Mutating an antibody Fv against phosphoribosylglycinamide formyltransferase

The target is phosphoribosylglycinamide formyltransferase from a Bacillota bacterium: MKKVAVLVSGGGSNLQALIDAVKAGEIPARISLVISNKPEVYALERAAQAGIPGVVIPTKNRSREEYSRQILDKLQSEEIDLVCLAGFTRILAPLIPQAYPERILNVHPSLLPAFGGEGMYGLRVHQAVLESGTKFTGATVHLVTAETDRGPIVCQDIVKINDDDTPETLARRVLEIEHRIYPQALKILAEGRLKIKGFRTWCQEYYK

The starting Fv, numbered sequentially along each chain, is: VH: EVQLVQSGAEVKKPGASVKVSCKASGYDFTDHAMYWVRQAPGQGLEWIGEIYPNNGSTNFNEKFKSRATLTVDTSTSTAYLELSSLRSEDTAVYYCARGRLLKYWGQGTLVTVSS VL: DIQMTQSPSSLSASVGDRVTITCKASQNVYGVFAWFQQKPGKAPKGLIYSSDKLLSGVPSRFSGSGSGTDFTLTISSLQPEDFATYYCQQYVNYSWTFGQGTKVEIK

Computed backbone of the complex, before any changes:
């Protein structure tokens, strides 16, 4: 069974969505490790309640290369096959995507490539979306690569913006989409069905 | 404790196929990938491929992809390597090993290919 | 494929000697790198993973170092049970390759 590590920095609602889908038998993988860069975050409590080992690898007072090396060492000692970033707020050094090519997923609360980039996280994304006047937003699950600012998109889905939306109400509806498409993306990756050409991806039927 | 017990030595003619078994015990067979590695006489180690017993998914060294088949029987906790179209350079000891760090190894199976 | 080249191919040493074996990868392997020991007639045994981490139960006289393309296994004080052949390995993403081996023989 493929082993999944989930990297977190906070509440871990996407971690919980992945845990629930695995427990329901929807994903042919096991979440065997949760890594947080901060102590005492709720995501570690979610891991403990699910019987999943949780560890803290602090990023404070360490260079990006130092904490990325420690994360990589832990991933390898736990024999991790796949990695999910779920509200992990630090940039990983290239050595991790280079050791896990096409094996790292991230979720972003917009229709990438729109509303991504520096400073685009949390409510800031939804505020920018509303201020732009666009009628649709959504969430994107994509591969993390060493050689680009963005990787190929695996799953993406839309949310229609209501006339009375605030950043907070929009965020709540987008988060519901994230919780649905992130397990879908992990399932595709765990089943070995993902085909990649450049930035394009598609699902392939199981070879038999 | 974790044990991997392989099938006995085989002698084959060129062009034949061989099927090597690896019976696992001491752990939940579906929880860990099984790896196959070979070693020709007096030579180093060569990775053949891996299989995930829970769903049968595989990855191969490209050198072997057209001739190697990896399967599992979860009811007997047994992994299988089948290598077809054998040549004399396929003479080697074939090992199964558990886990990405190759921590647990079978005892090896000598396959001799001779005309 | 990533080629792994060990040096030397063999060496003779005495009990108590410090032994150093090197391995060069044809391209950066990002520290996704291991060392194995093999005695005649036996399966290989893992020693080092992630370039410098000891596997459980491996004596502390074994150490690994290096990064990028250049890696070293050191045995600080050779013991009788350490006469064996040693292999390096890169295990980046399903493209695993091993070095050709270094035989450590009694002098």
């Amino acid at each position: 069974m493929k082993k999944v590590a989930v990297l977190v920095s906070g509440g871990g609602s996407n971690l919980q969505a992945l845990i629930d889908a695995v427990k329901a038998g929807e994903i042919p993988a096991r979440i065997s490790l949760v890594i947080s860069n901060k102590p005492e975050v709720y995501a570690l409590e979610r891991a403990a309640q699910a019987g999943i080992p949780g560890v803290v690898i602090p990023t404070k007072n360490r260079s990006r290369e130092e904490y990325s090396r420690q994360i990589l060492d832990k991933l390898q000692s736990e024999e991790i096959d796949l990695v999910c970033l779920a509200g992990f707020t630090r940039i990983l050094a290239p050595l991790i995507p280079q050791a896990y090519p096409e094996r790292i997923l991230n979720v972003h609360p917009s229709l990438l490539p729109a509303f991504g980039g520096e400073g685009m996280y949390g409510l800031r994304v939804h505020q920018a979306v509303l201020e732009s006047g666009t009628k649709f937003t959504g969430a994107t699950v994509h591969l993390v690569t060493a050689e680009t600012d963005r990787g190929p998109i695996v799953c993406q889905d839309i949310v229609k913006i209501n006339d009375d939306d605030t950043p907070e109400t929009l965020a709540r509806r987008v988060l519901e989409i994230e919780h649905r498409i992130y397990p879908q993306a992990l399932k595709i990756l765990a089943e070995g069905r993902l085909k990649i050409k450049g930035f394009r991806t598609w699902c392939q039927e199981y070879y038999k | 404790e974790v044990q991997l017990v392989q099938s006995g030595a085989e002698v084959k003619k060129p062009g034949a196929s061989v099927k090597v078994s690896c019976k696992a015990s001491g752990y939940d067979f579906t929880d860990h990938a099984m790896y196959w590695v070979r070693q020709a006489p007096g030579q180093g180690l060569e990775w053949i491929g891996e299989i995930y017993p829970n769903n049968g998914s595989t990855n191969f060294n490209e050198k072997f992809k057209s001739r190697a088949t990896l399967t599992v029987d979860t009811s007997t906790s047994t992994a299988y390597l089948e290598l077809s179209s054998l040549r004399s350079e396929d003479t080697a000891v074939y090992y199964c090993a558990r886990g990405r760090l190759l921590k647990y190894w079978g005892q090896g199976t000598l396959v001799t290919v001779s005309s | 494929d990533i080629q792994m080249t060990q040096s030397p191919s063999s060496l003779s040493a005495s009990v108590g000697d410090r032994v150093t074996i090197t391995c060069k990868a044809s391209q950066n392997v990002y520290g996704v790198f291991a060392w194995f020991q093999q005695k005649p007639g036996k399966a290989p045994k893992g020693l080092i993973y992630s370039s410098d981490k000891l596997l459980s139960g491996v004596p502390s006289r074994f150490s690994g170092s290096g990064s990028g393309t250049d890696f070293t296994l050191t045995i600080s004080s050779l013991q009788p049970e350490d006469f064996a052949t040693y292999y390096c390995q890169q295990y980046v993403n399903y493209s695993w390759t091993f070095g050709q081996g270094t035989k450590v023989e009694i002098k």

All structures and binding effects described here are computed, and none has been measured.

The first trial mutates heavy-chain Leu101 to Tyr in CDR-H3, where the leucine rests against target Glu79. The prediction is that this weakens binding. The variant cannot be placed reliably on the target, so its contacts are unknown, though the rigid ring may fit poorly in the leucine's space. The starting design remains the template, the best design so far.

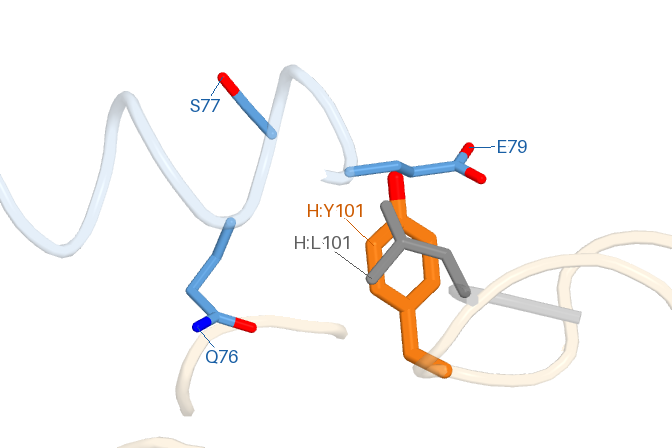
Heavy-chain Leu101 to Tyr near target Gln76, Ser77 and Glu79, with the old side chain gray, the new one orange and target residues blue. Dashes in these pictures mark polar contacts in a single prediction; the description keeps to bonds found in a majority of the models.

The second trial mutates light-chain Gly31 to Tyr in CDR-L1, where the glycine only grazes target Arg69. Introducing tyrosine greatly increases the predicted affinity. The ring lies against target Arg69 and Leu95, probably covering surface that glycine leaves bare. Aromatic rings suit both arginine's flat, charged end and leucine's hydrocarbon. This apparently outweighs light-chain Lys53 now sitting near the similarly charged Arg69. The variant becomes the template.

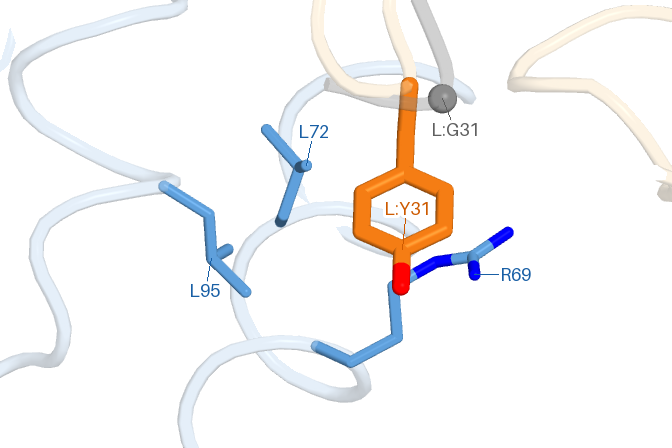
Light-chain Gly31 to Tyr, with target Arg69, Leu72 and Leu95.

The third trial mutates light-chain Tyr31 to His, replacing the ring that meets target Arg69 and Leu95. The modelled variant is a much looser binder than the template. Histidine stays against Arg69 and hydrogen-bonds to it but loses Leu95, while heavy-chain His32 loses a hydrogen bond to target Lys3. A smaller, more polar ring probably covers this patch less well, and the new bond does not compensate. Tyr31 stays.

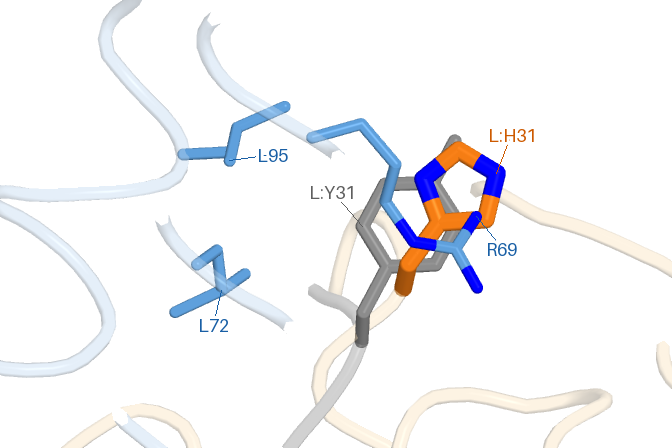
Light-chain Tyr31 to His, with target Arg69, Leu72 and Leu95.

The fourth trial mutates heavy-chain His32 to Tyr in CDR-H1, where the histidine hydrogen-bonds to target Lys3. Binding is expected to weaken sharply. Yet tyrosine keeps that bond and presses against target Lys3 and Glu79, and light-chain Tyr30 gains contact with target Pro94. These contacts do not explain the loss, although the extra bulk may be hard to accommodate. The template is unchanged.

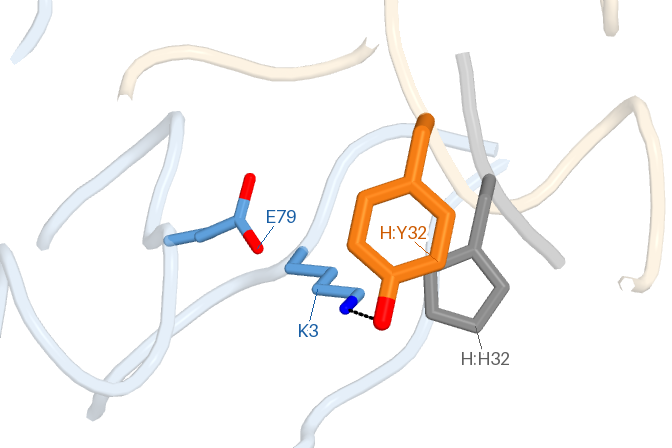
Heavy-chain His32 to Tyr, with target Lys3 and Glu79.

The fifth trial combines heavy-chain Tyr52 to His, light-chain Tyr31 to Trp and light-chain Asn93 to Lys. Tyr52, in CDR-H2, touches target Lys2 and hydrogen-bonds to Asp81. Tyr31 meets target Arg69 and Leu95, and Asn93, in CDR-L3, touches target Pro101. Introducing these mutations greatly lowers the predicted affinity. No dependable complex emerges. Histidine may fall short of Asp81, tryptophan may crowd its site, or lysine may be repelled by target Arg103, but the trial cannot separate these possibilities. None is kept.

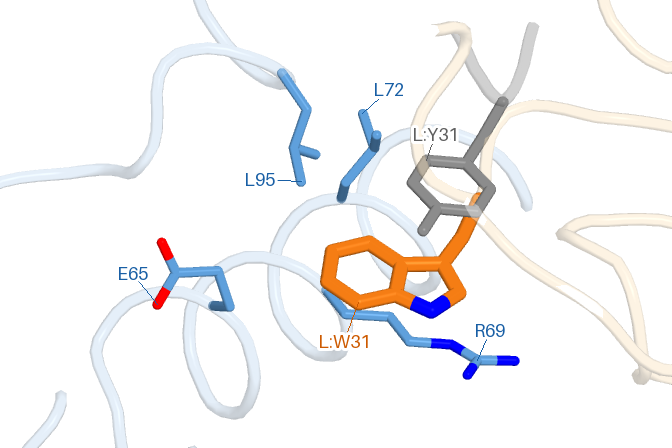
Light-chain Tyr31 to Trp, with target Glu65, Arg69, Leu72 and Leu95.

The sixth trial pairs heavy-chain Arg100 to Asn with light-chain Asn93 to Phe. Arg100 lies against target Glu79 and forms a backbone hydrogen bond with it, though it also sits near positive target Arg103. Asn93 touches target Pro101. The variant is predicted to bind far more loosely than the template. Its position on the target is uncertain. Losing a long, positive side chain beside an acidic loop could be costly, as could the bulk of phenylalanine. Both are discarded.

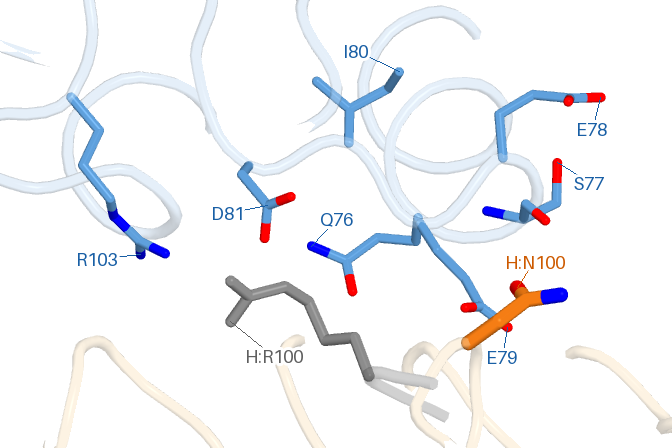
Heavy-chain Arg100 to Asn, laid onto the earlier design's pose, with target Gln76 through Asp81 and Arg103.

The seventh trial pairs heavy-chain Asp31 to Ser with light-chain Ser50 to Asn. Asp31 forms a salt bridge with target Arg30, and Ser50, in CDR-L2, has a backbone hydrogen bond with target Arg69. The prediction is that binding weakens greatly. The model finds no trustworthy arrangement. Serine lacks the charge for a salt bridge, and asparagine may be too large beside the target helix, so either could be responsible. The template stands.

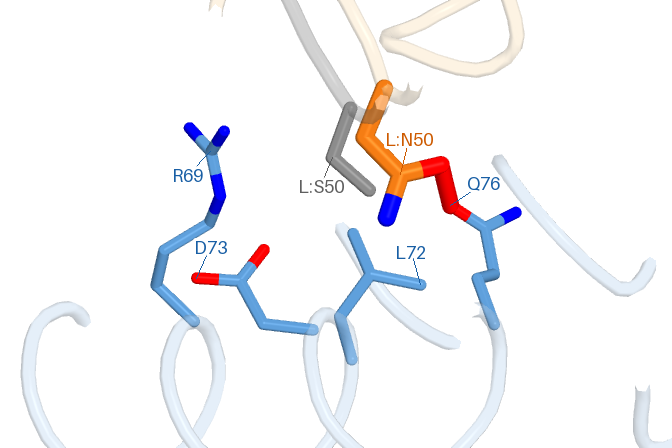
Light-chain Ser50 to Asn, with target Arg69, Leu72, Asp73 and Gln76.

The eighth trial combines heavy-chain Thr30 to Ile, heavy-chain Asn54 to His and light-chain Tyr91 to Ser. Thr30 and Asn54 both hydrogen-bond to the backbone of target Met1, Thr30 through its own backbone. Tyr91 leans on target Gln76 and hydrogen-bonds to it. Introducing the three cuts the computed affinity sharply. The binding geometry is unresolved. Serine probably cannot reach as far as tyrosine, and the larger heavy-chain residues may disturb the hold on Met1. None is carried forward.

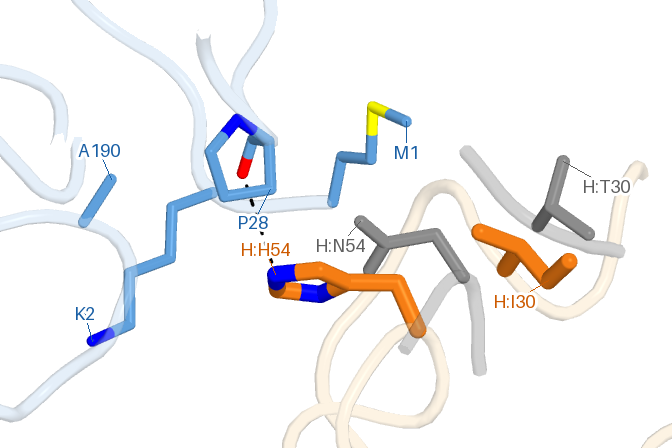
Heavy-chain Asn54 to His and Thr30 to Ile, with target Met1, Lys2, Pro28 and Ala190.

The ninth trial combines heavy-chain Asp31 to Leu, heavy-chain Ser57 to Gly and light-chain Tyr49 to Asp. Asp31 pairs with target Arg30, Ser57 in CDR-H2 has no consistent partner, and the framework residue Tyr49 rests against target Ser77. The modelled variant is much looser than the template. It has no reliable placement. The charge facing Arg30 is again gone, but so is an aromatic contact, and glycine may loosen its loop, so the cause is open. The template is retained.

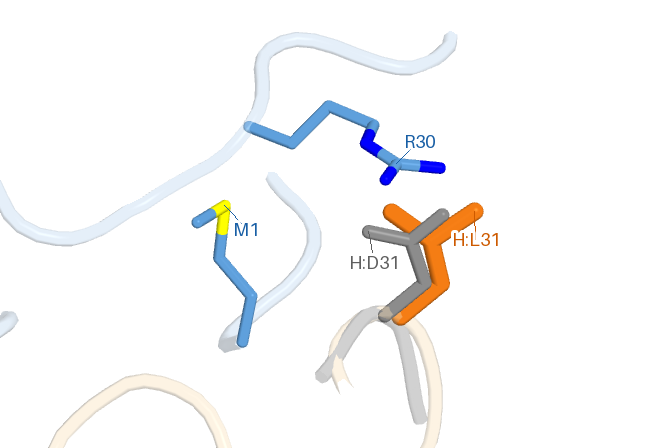
Heavy-chain Asp31 to Leu, laid onto the earlier design's pose, with target Met1 and Arg30.

The tenth trial combines heavy-chain Asp31 to Glu, heavy-chain Ser57 to Glu and light-chain Tyr30 to Val. Asp31 pairs with target Arg30, Ser57 lacks a steady partner, and Tyr30, in CDR-L1, touches target Gln98. Binding is expected to strengthen. Glu31 preserves the salt bridge, Glu57 adds one to target Lys2, and Val30 nestles against target Leu95, Gln98 and Ala99. Light-chain Tyr31 now reaches target Leu72 and light-chain Val92 reaches target Pro101, while heavy-chain Tyr52 loses some contact with target Asp81. Better charge pairing and a snugger nonpolar fit may both contribute, though no mutation is tested alone. All three enter the template.

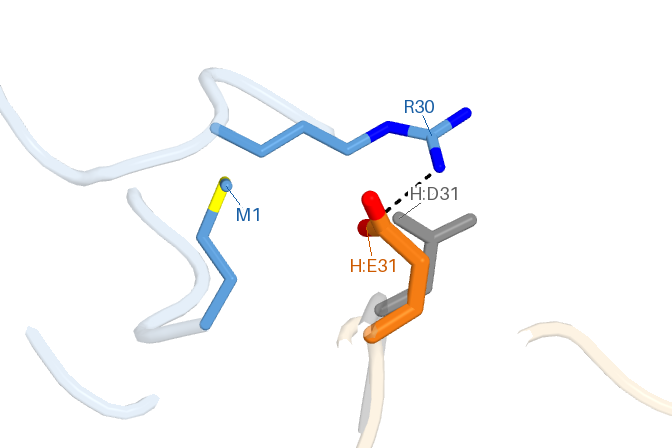
Heavy-chain Asp31 to Glu, with target Met1 and Arg30.

The eleventh trial pairs light-chain Tyr31 to Phe with light-chain Tyr94 to Gly. Tyr31 now lies against target Arg69 and Leu72, while Tyr94, in CDR-L3, rests on target Arg103 and hydrogen-bonds to it. Introducing the pair greatly decreases the predicted affinity. The resulting complex is too uncertain to interpret. Glycine removes a whole side chain and phenylalanine only a hydroxyl, which makes position 94 the likelier cause without proving it. Both tyrosines stay.

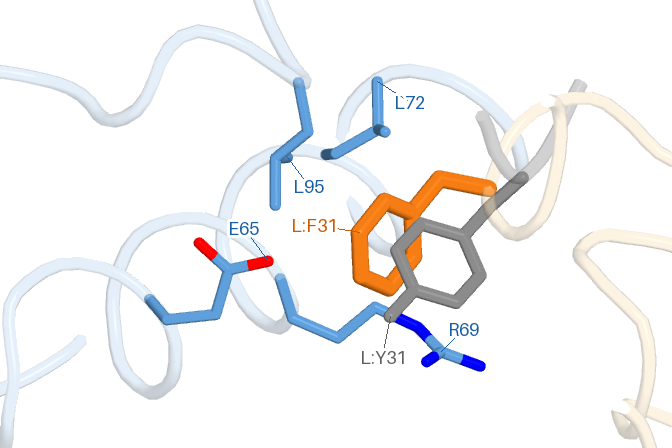
Light-chain Tyr31 to Phe, with target Glu65, Arg69, Leu72 and Leu95.

The twelfth trial combines light-chain Tyr31 to Val, Ser50 to Ala and Tyr94 to Gly. Tyr31 meets target Arg69 and Leu72, Ser50 hydrogen-bonds with target Arg69 and Asp73, and Tyr94 engages target Arg103. The variant is predicted to be far looser than the template. No binding mode is well supported. Stripping rings from beside both arginines, along with the serine hydroxyl, plausibly removes too much of the interface. None is kept.

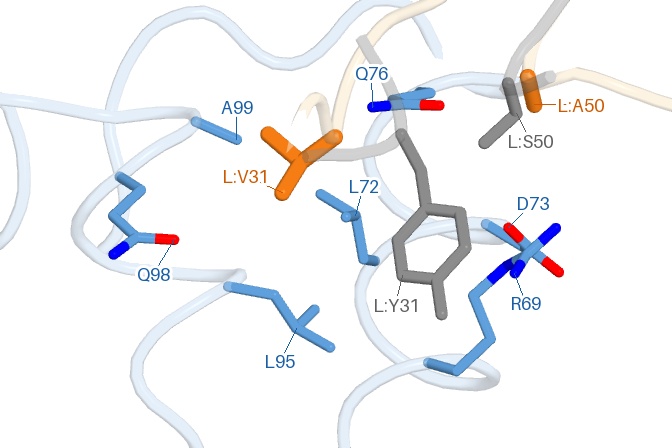
Light-chain Tyr31 to Val and Ser50 to Ala, with target Arg69, Leu72, Asp73, Gln76, Leu95, Gln98 and Ala99.

The thirteenth trial pairs heavy-chain Asn54 to Pro with light-chain Tyr49 to Ala. Asn54 touches target Met1 and hydrogen-bonds to its backbone, and Tyr49 covers target Gln76 and Ser77. The prediction is that binding weakens greatly. The model cannot settle on a placement. Proline cannot donate a hydrogen bond and may distort CDR-H2, while alanine probably leaves a gap. The template carries on unchanged.

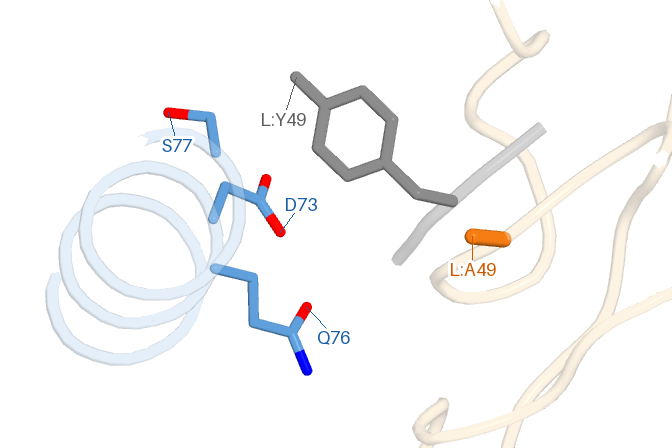
Light-chain Tyr49 to Ala, with target Asp73, Gln76 and Ser77.

The fourteenth trial pairs heavy-chain His32 to Ser with light-chain Val92 to Ile. His32 hydrogen-bonds to target Lys3, and Val92, in CDR-L3, touches target Pro101. Introducing these mutations increases the predicted affinity. Ser32 only brushes target Met1 and Lys3, so the histidine's bond appears dispensable, and Ile92 stays against Pro101. Serine may relieve crowding, consistent with tyrosine's poor showing there, or isoleucine may fit the proline better. The contacts do not decide between them. Both are kept.

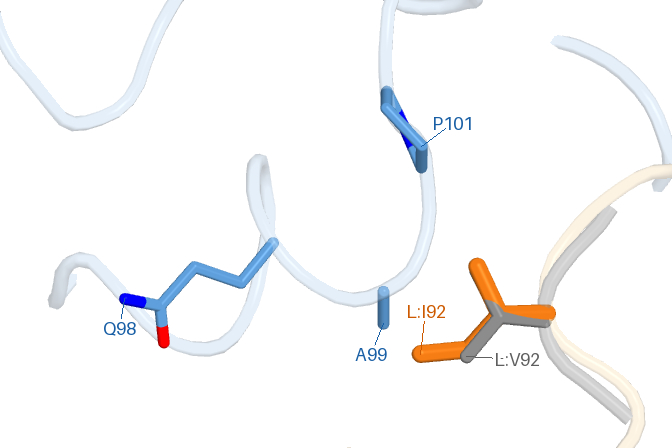
Light-chain Val92 to Ile, with target Gln98, Ala99 and Pro101.

This template is the best design overall, with a confidently modelled interface and much stronger predicted binding than the start. It carries heavy-chain Glu31, Ser32 and Glu57 and light-chain Val30, Tyr31 and Ile92.

Its sequence is: VH: EVQLVQSGAEVKKPGASVKVSCKASGYDFTESAMYWVRQAPGQGLEWIGEIYPNNGETNFNEKFKSRATLTVDTSTSTAYLELSSLRSEDTAVYYCARGRLLKYWGQGTLVTVSS VL: DIQMTQSPSSLSASVGDRVTITCKASQNVVYVFAWFQQKPGKAPKGLIYSSDKLLSGVPSRFSGSGSGTDFTLTISSLQPEDFATYYCQQYINYSWTFGQGTKVEIK

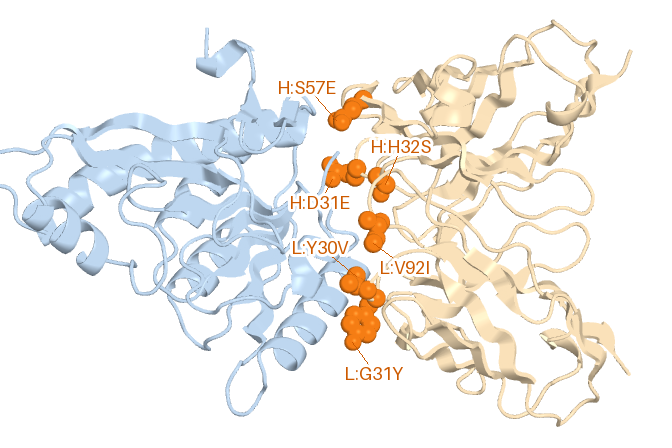
The final complex, with the target pale blue, the binder pale orange and side chains that differ from the start as orange spheres.

The predictions most clearly favor tyrosine at light-chain 31, against target Arg69 and its neighboring leucines. With less certainty, because the mutations come in groups, they favor compact nonpolar residues at light-chain 30 and 92, facing target Leu95, Ala99 and Pro101, and acidic residues at heavy-chain 31 and 57, facing target Arg30 and Lys2.

They also favor retaining light-chain Tyr49, Ser50 and Tyr91 along the target helix from Arg69 to Ser77, and light-chain Asn93 and Tyr94 beside target Arg103. On the heavy chain, Thr30, Tyr52 and Asn54 hold the target's N-terminus, while Arg100 and Leu101 meet its acidic loop, with Arg100 forming a salt bridge to Asp81. Most of these are only ever mutated in combination, so their individual importance is inferred.

The predictions argue against tyrosine at heavy-chain 32 or 101 and histidine at light-chain 31, and more tentatively against neutralizing heavy-chain 31 or shrinking the tyrosines at light-chain 49, 91 and 94.